Researcher: The target is a rhodanese-like domain-containing protein from Actinomycetota. Which part of its surface does our antibody Fv cover?

Target: MATEVSIDDLADAINHGAYVLDVREQEEYDEAHVPGVVLIPLGELEQRINEVEDGSRVFVICRSGARSLKGADILEANGIDAVSVAGGTMGWIDSGRATE

Starting Fv: VH: EVQLQESGPGLVKPSETLSLTCTVSGDSIDNYYANWIRQPPGRALEWMGYINRIGNAHYSLSLRSRITISRDTSKNQYSLRLSSVTAADTAMYYCALNPYNMPYLPYWGQGTTVTVSS VL: DIVLTQSPSSLSASVGDRVTITCRASESVDPTGRDRLHWFQQKPGKAPKLLIYLASNLYSGVPSRFSGSGSGTDFTLTISSLQPEDFATYYCQQKKKRIRTFGQGTKLEIK

Modelled complex:
């Protein structure tokens, strides 16, 4: 079962160049997303696993945290060090941080 | 304060396997991705590969058919095996660590020279 | 394969000079909007030392005369006032996907 981290942990990690994977649908991403995230919808993730950067821990985000837990589990099953961001993109927005 | 020290034979015969160990002190290797980088005499640095904190390794395209990186967390060590060596594998070999949540390499060993010669 | 090409390959300069070294990537090193380009200093017989991470961030303990800039495919390392201890070889390095690539190096010599 994948580990969860906070929105504040995510923000700190982004300042150090962390790779952030958004597993929401394209339409959700288009409305607003955490700056610099890479989009791979959850349903496509396993078949697109070779696109995921694994040179450092992968932070997985979705809308509110549920899909990102599943995304992180998929990554870990494929040998990728991953964590889920609790609170998701909604939490990021609620914290007053910028989106793209 | 994390410190790294490479060790292993300085001379390896052509066609044999080069084998090196990096001993890590001051912190657990579980907090890092562990890298090997080499530098042939007078030449540029060449990244060889890494093993991530959960034990999955990734290698440079040019070396992937000949290289294995592994780790032993109980000894706080990780290792390099490079098979079928030739004179082109003569180099200074460095171990290096990036913290698991950072893509950059702040921590390096002092390096160990390996010569491939009959 | 991403190729990092540094310019110049070597240069001679005097103490006190302002020095600029460039690194050009064959394709963008920043697929997520953050530059993953780092700079290292290496003296003969010694391991590389990290100077600049993520294009422009000064690593802890590195003198403020070092700075980095650039984005996309073009990056610059600047030494504002060269000191005797700065004569070394400088490497840019990037990580894209799961591969790290170094530039060929720029050797900085005393004039």
């Amino acid at each position: 079962m994948a580990t969860e981290v906070s929105i504040d942990d995510l923000a700190d990690a982004i300042n150090h160049g962390a790779y952030v994977l958004d597993v929401r649908e394209q339409e959700e991403y288009d409305e607003a997303h955490v700056p610099g995230v890479v989009l791979i919808p959850l349903g496509e993730l396993e078949q697109r696993i070779n696109e995921v950067e694994d040179g450092s821990r992968v932070f997985v985000i979705c809308r509110s945290g549920a899909r990102s837990l599943k995304g992180a589990d998929i990554l870990e099953a494929n040998g990728i060090d991953a964590v889920s961001v609790a609170g998701g993109t909604m939490g990021w927005i609620d914290s007053g941080r910028a989106t793209e | 304060e994390v410190q790294l020290q490479e060790s292993g034979p300085g001379l390896v015969k052509p066609s044999e396997t080069l084998s090196l160990t990096c001993t890590v002190s001051g912190d657990s290797i579980d907090n890092y991705y562990a890298n090997w980088i080499r530098q042939p005499p007078g030449r540029a640095l060449e990244w060889m590969g890494y093993i991530n904190r959960i034990g999955n390794a990734h290698y440079s395209l040019s070396l992937r058919s000949r290289i294995t990186i592994s780790r032993d967390t109980s000894k706080n060590q990780y290792s390099l095996r490079l098979s079928s060596v030739t004179a082109a594998d003569t180099a200074m070999y460095y171990c290096a660590l990036n913290p698991y949540n950072m893509p950059y390499l702040p921590y390096w060993g002092q390096g160990t020279t390996v010569t491939v010669s009959s | 394969d991403i190729v990092l090409t540094q310019s110049p390959s070597s240069l001679s300069a005097s103490v006190g000079d302002r020095v600029t070294i460039t690194c050009r990537a064959s394709e963008s090193v920043d697929p997520t909007g953050r530059d993953r380009l780092h700079w290292f200093q290496q003296k003969p017989g010694k391991a590389p030392k990290l100077l600049i991470y993520l294009a422009s961030n000064l690593y802890s303990g590195v003198p403020s005369r070092f700075s980095g800039s650039g984005s996309g495919t073009d990056f610059t390392l600047t030494i504002s006032s060269l000191q005797p201890e700065d004569f070394a070889t400088y490497y840019c390095q990037q990580k894209k996907k799961r591969i790290r690539t170094f530039g060929q190096g720029t050797k900085l010599e005393i004039k």

Modeller: Mostly loops: an acidic stretch from Glu53 to Arg57, flanked by Gly79 to Asp81 and by a helix end around His16 and Gly17. Binder residues carry H: or L: for heavy or light chain, target residues have no prefix, and numbering is sequential along each chain. All structures and outcomes here are computed, so they are plausible but untested.

Researcher: What does H:N98D with H:Y104R do?

Modeller: This mutant is a poorer predicted binder than the start. In CDR-H3, H:Asp98 loses asparagine's hydrogen bond to the Gly55 backbone, perhaps because a carboxylate cannot donate one. H:Arg104, like the tyrosine, only grazes His16.

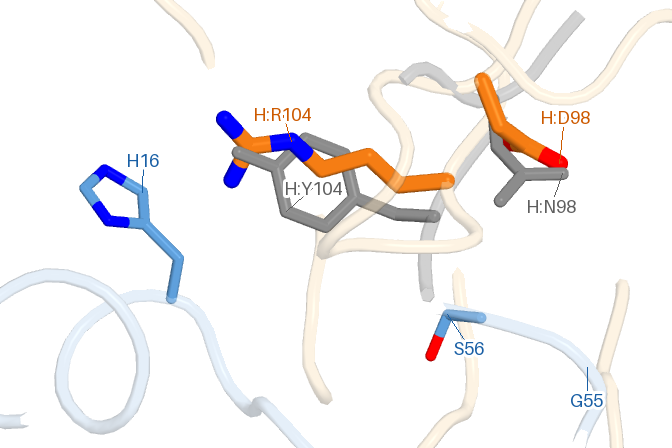
H:N98D and H:Y104R near His16, Gly55 and Ser56, with old side chains gray, new ones orange and target residues blue. Each close-up shows one of several predicted models, with close polar atoms joined by dashes; the text follows the consensus of the predictions, so the two can differ.

Researcher: And H:I54F with H:N56K, in CDR-H2?

Modeller: Predicted binding is essentially unchanged. H:Phe54 trades contact with Gly79 for Glu76, while H:Lys56 still rests on Gly79 but loses the backbone hydrogen bond. This edge seems tolerant of larger side chains.

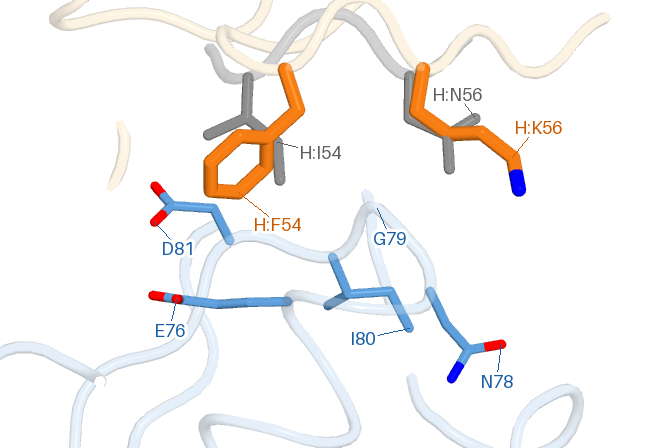
H:I54F and H:N56K beside Glu76 and Asn78 to Asp81.

Researcher: What about H:Y33W, L:R36Q and L:L54I?

Modeller: Together they are predicted to destabilize the complex greatly. In CDR-H1, H:Trp33 loses tyrosine's hydrogen bonds to the Ser56 and Arg57 backbone. L:Gln36 gives up a salt bridge with Glu53, and L:Ile54 no longer touches His16. Any of these could contribute.

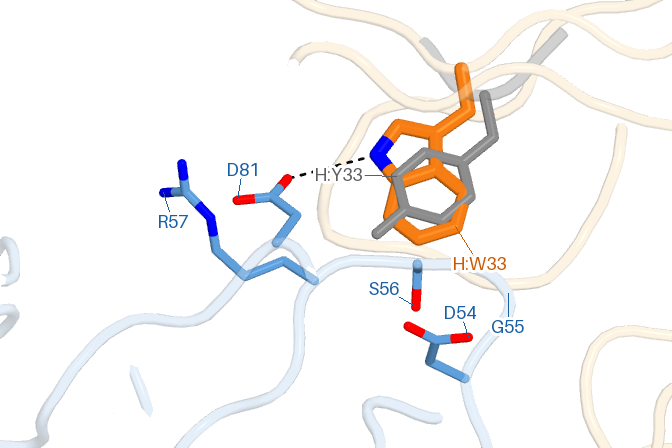
H:Y33W against Asp54 to Arg57 and Asp81.

Researcher: Does H:Y50K change much?

Modeller: It is a far poorer predicted binder, with no reliable placement on the target. H:Tyr50 in CDR-H2 lies against Asp54 and Gly55 and hydrogen-bonds to their backbone. A flexible lysine probably cannot replace that flat ring, even beside an acid.

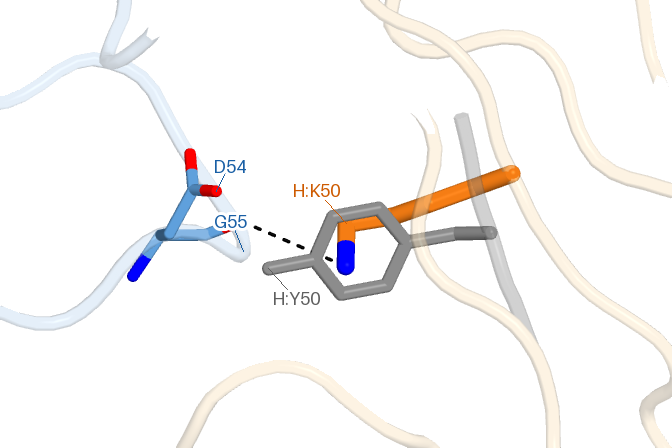
H:Y50K beside Asp54 and Gly55.

Researcher: How does H:P103K in CDR-H3 fare?

Modeller: Predicted binding is much weaker. Proline sits on Gly17, whereas lysine reaches for Ser56 and Glu53. Its salt bridge with Glu53 comes at the expense of the one from L:Lys95, so it may merely displace a neighbour while vacating Gly17.

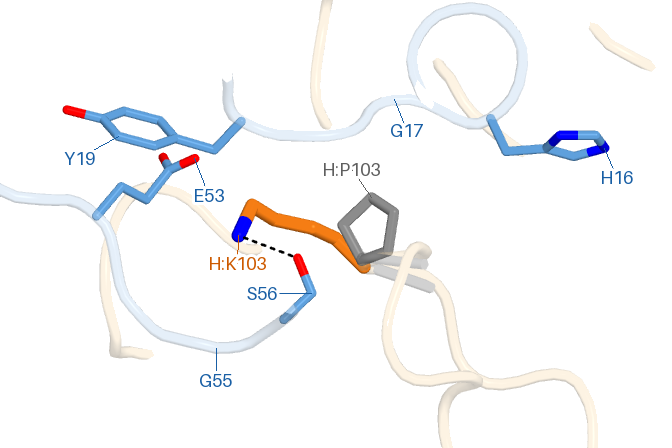
H:P103K among His16, Gly17, Tyr19, Glu53, Gly55 and Ser56.

Researcher: And H:Y33I alone?

Modeller: The mutant is predicted to bind more weakly. Isoleucine still touches Gly55 and Ser56 but loses Asp81 and all of tyrosine's hydrogen bonds. Its short, branched shape may suit this spot poorly.

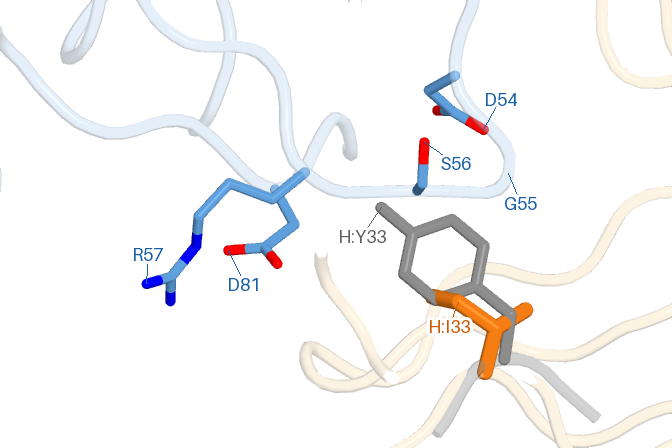
H:Y33I against Asp54 to Arg57 and Asp81.

Researcher: What of H:Y33M with H:Y100A?

Modeller: Predicted binding stays about level. H:Met33 touches only Ser56, but H:Ala100 keeps the backbone-to-backbone hydrogen bond with Arg57, which needs no ring. A new salt bridge from H:Arg53 to Glu76 may offset the losses.

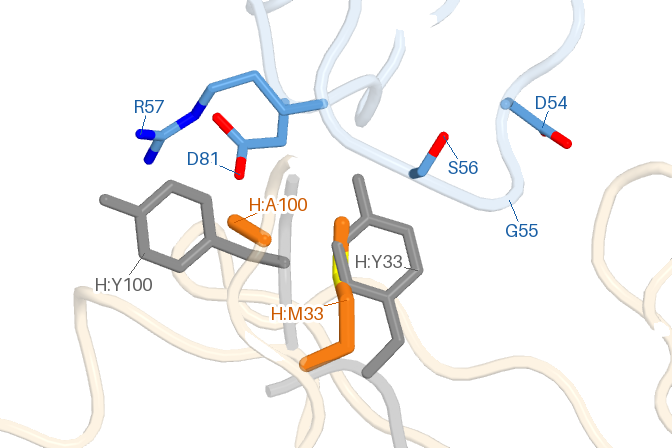
H:Y33M and H:Y100A near Asp54 to Arg57 and Asp81.

Researcher: And H:Y33F with L:R36Y?

Modeller: This pair is predicted to stabilize the complex and becomes the current lead. H:Phe33 keeps the packing on Gly55, Ser56 and Asp81 without tyrosine's hydrogen bonds. In CDR-L1, L:Tyr36 loses the Glu53 salt bridge but still bonds to the Gly17 backbone. Those lost polar contacts look dispensable, though neither swap can be credited alone.

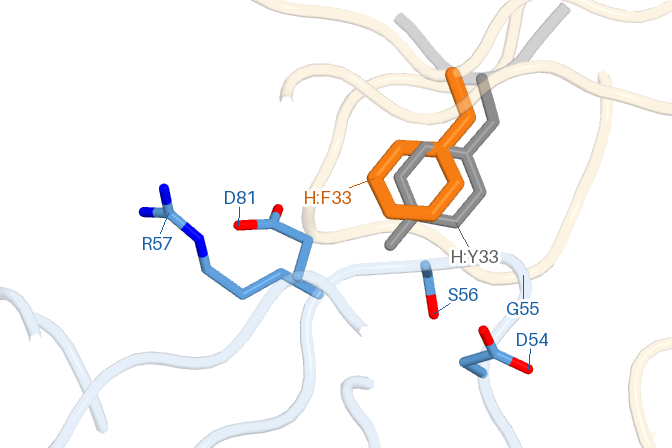
H:Y33F against Asp54 to Arg57 and Asp81.

Researcher: What does L:Y36S do to that lead?

Modeller: It makes a much poorer predicted binder. Serine holds no lasting contact with the target. Arginine, glutamine and tyrosine all reach the Gly17 backbone, so serine is probably too short.

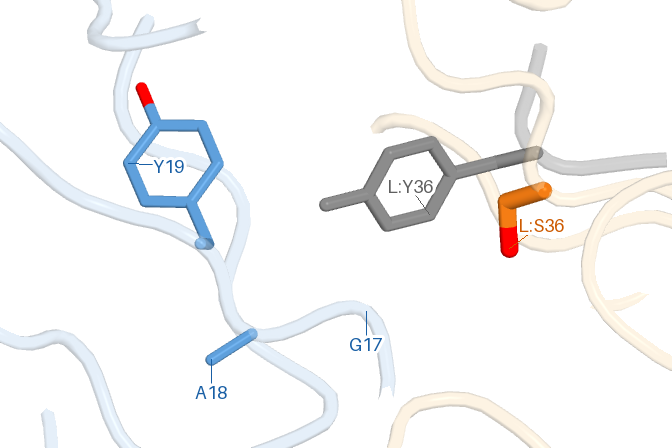
L:Y36S beside Gly17, Ala18 and Tyr19.

Researcher: How about H:N101Y with H:P103Y?

Modeller: They are predicted to bind far more weakly. H:Tyr101 adds His16 to its Phe59 contact, while H:Tyr103 leaves Gly17 for Tyr19 and Ser56. The added contacts don't explain the drop, though two new rings may crowd CDR-H3.

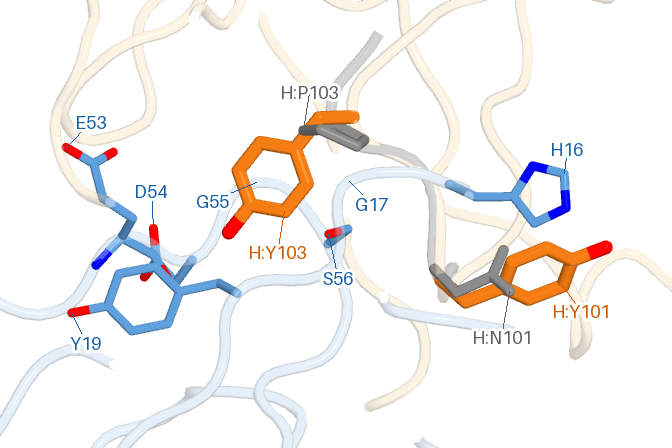
H:N101Y and H:P103Y near His16, Gly17, Tyr19 and Glu53 to Ser56.

Researcher: And H:F33W, H:R53N and L:R98E together?

Modeller: Predicted binding is far weaker. H:Trp33 adds contact with Asp54 and a hydrogen bond to Asp81, but H:Asn53 loses the Asp81 salt bridge, and L:Glu98 in CDR-L3 hardly meets Asp54. Removing two arginines and adding an acid plausibly suits this acidic surface badly.

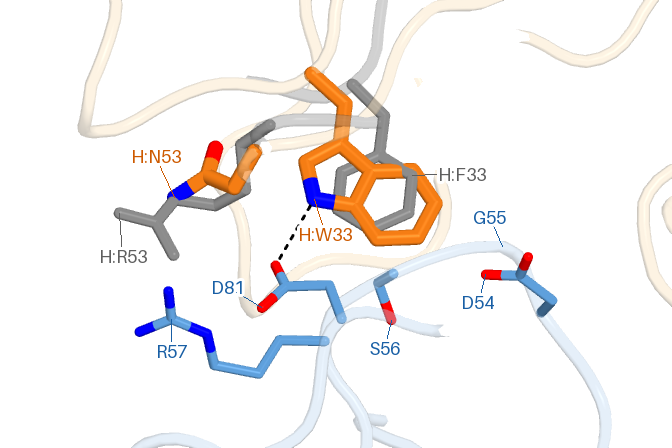
H:F33W and H:R53N near Asp54 to Arg57 and Asp81.

Researcher: What happens with L:T32R in CDR-L1?

Modeller: It is predicted to destabilize the complex. Threonine lies against Tyr19 and Val38; arginine shifts to Val37 and Val38. It finds no salt bridge, which might otherwise make up for leaving Tyr19.

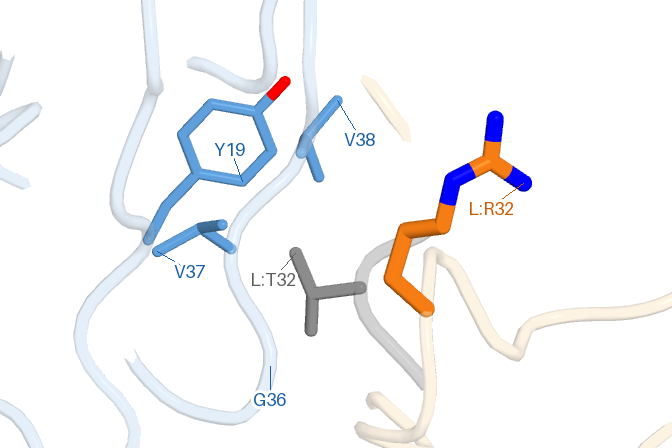
L:T32R beside Tyr19 and Gly36 to Val38.

Researcher: And H:N101S with L:K95R?

Modeller: The mutant is a poorer predicted binder. H:Ser101 keeps the Phe59 contact. In CDR-L3, L:Arg95 touches Glu53 and Gly55 but lacks lysine's salt bridge, suggesting that placement matters as well as charge.

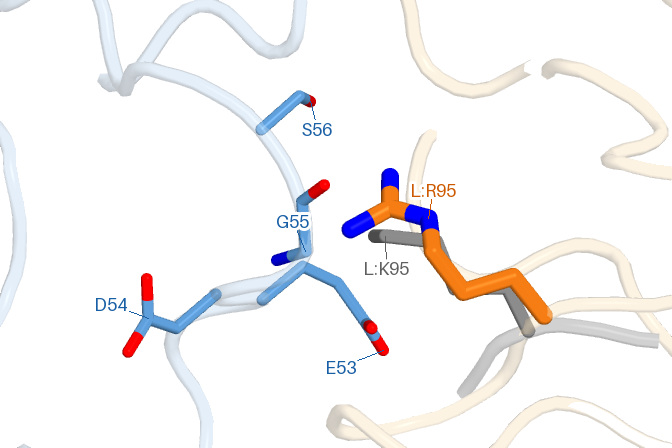
L:K95R beside Glu53 to Ser56.

Researcher: What about H:N56S, L:T32R and L:K96D?

Modeller: This mutant is predicted to bind more tightly and becomes the current lead. H:Ser56 restores a hydrogen bond to the Gly79 backbone that asparagine had lost in the previous lead, and H:Arg53 gains a salt bridge with Glu76. L:Arg32 touches Val38, while L:Asp96, like the lysine, only brushes Glu53. Since L:T32R alone is unfavorable, the gain presumably depends on one or both companions.

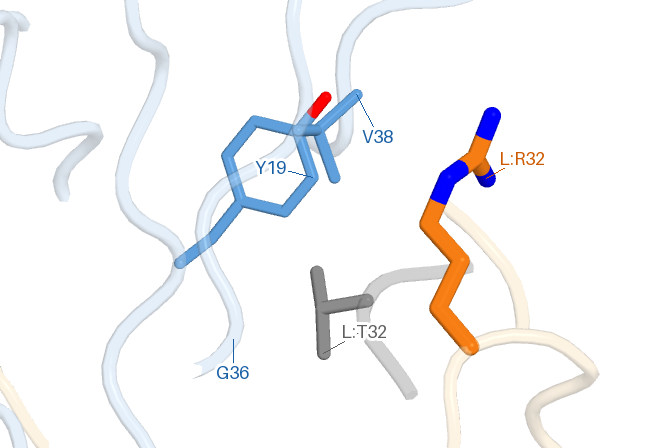
L:T32R near Tyr19, Gly36 and Val38.

Researcher: How do H:F33Y, H:N98Q and L:R34Q fare?

Modeller: They are predicted to destabilize the complex severely. H:Tyr33 recovers its hydrogen bonds, H:Gln98 adds one to Ser56, and L:Gln34 switches its backbone partner from Gly36 to Ile14. However, H:Tyr50 loses its hydrogen bonds to Asp54 and Gly55, which may outweigh those gains.

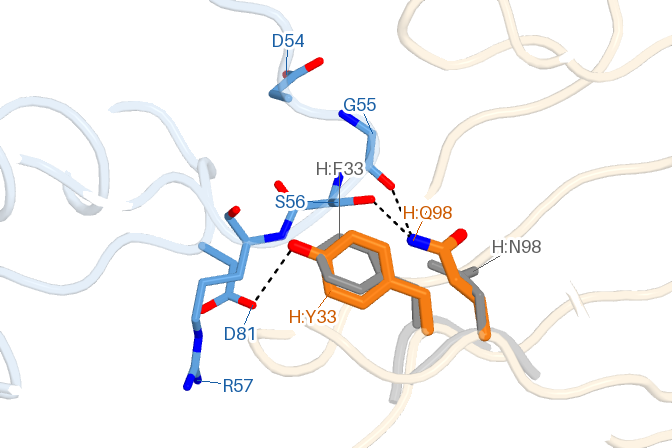
H:F33Y and H:N98Q near Asp54 to Arg57 and Asp81.

Researcher: And H:F33Y with H:Y100A and H:P103V?

Modeller: Predicted binding is comparable to the current lead's. H:Tyr33 again makes its hydrogen bonds, H:Ala100 holds Arg57, and H:Val103 adds a backbone bond with His16. The salt bridge from H:Arg53 to Glu76 disappears, so gains and losses may cancel.

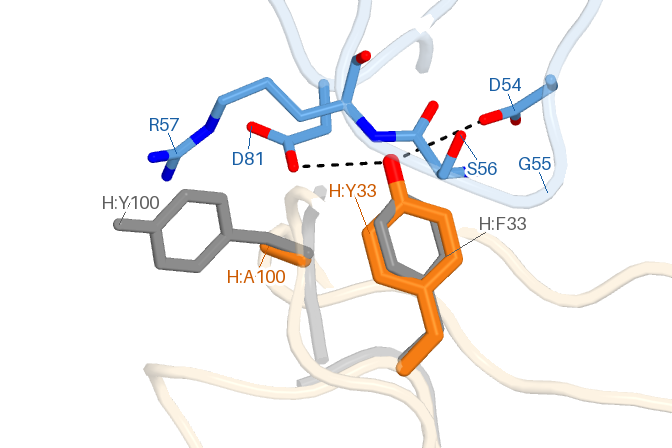
H:F33Y and H:Y100A near Asp54 to Arg57 and Asp81.

Researcher: What of H:F33L, L:R34S and L:Y36E?

Modeller: This is a far poorer predicted binder, and its binding position is uncertain. The swaps remove the ring covering Gly55 to Arg57 and Asp81, plus the side chains bonding to the Gly36 and Gly17 backbones. Their separate costs are unknown.

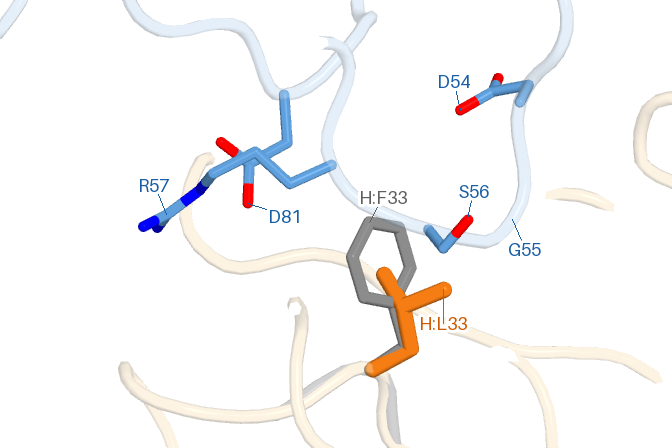
H:F33L, overlaid on the current lead's pose, near Asp54 to Arg57 and Asp81.

Researcher: And H:P103V alone?

Modeller: Predicted binding is stronger, making this the current lead. Valine stays on Gly17 and adds the backbone hydrogen bond with His16, probably through the amide hydrogen that proline lacks. Lysine and tyrosine have that hydrogen too but leave Gly17, so compactness seems important. H:Tyr104 also settles against His16, and L:Arg32 gains a salt bridge with Glu53.

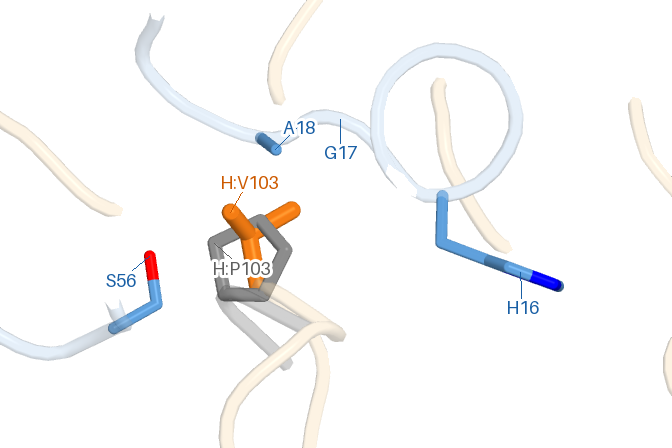
H:P103V beside His16, Gly17, Ala18 and Ser56.

Researcher: Which design is best overall?

Modeller: That mutant, a far better predicted binder than the start, with a confidently modelled interface. It carries H:Y33F, H:N56S, H:P103V, L:T32R, L:R36Y and L:K96D.

Final Fv: VH: EVQLQESGPGLVKPSETLSLTCTVSGDSIDNYFANWIRQPPGRALEWMGYINRIGSAHYSLSLRSRITISRDTSKNQYSLRLSSVTAADTAMYYCALNPYNMVYLPYWGQGTTVTVSS VL: DIVLTQSPSSLSASVGDRVTITCRASESVDPRGRDYLHWFQQKPGKAPKLLIYLASNLYSGVPSRFSGSGSGTDFTLTISSLQPEDFATYYCQQKDKRIRTFGQGTKLEIK

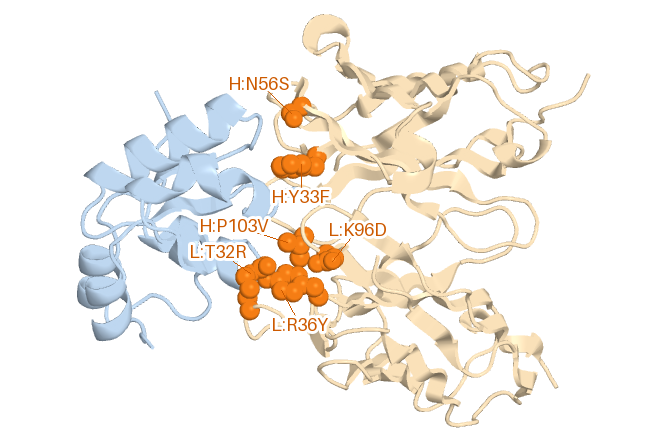
The final complex, with the target pale blue, the binder pale orange and side chains that differ from the start as orange spheres.

Researcher: So what does this target want from a binder?

Modeller: The predictions favor binders that read its exposed backbone. Over Asp54 to Arg57, they favor the rings of H:Tyr50 and H:Phe33, with H:Asn98 bonding to Gly55 and the backbone of H:Tyr100 pairing with Arg57. Around His16 and Gly17, they favor a compact residue with a free backbone amide, like H:Val103, and one with reach, like L:Tyr36. Small polar groups, H:Asn52 and H:Ser56, suit Gly79.

The nearby acids appear to suit H:Arg53, L:Lys95 and L:Arg98, though extra positive charge is no guarantee. The predictions argue against replacing H:Tyr50 with lysine, shrinking L:Tyr36 to serine, putting long or bulky residues at H:103, or using isoleucine at H:33. Tryptophan there is also suspect, though it only appears alongside other swaps.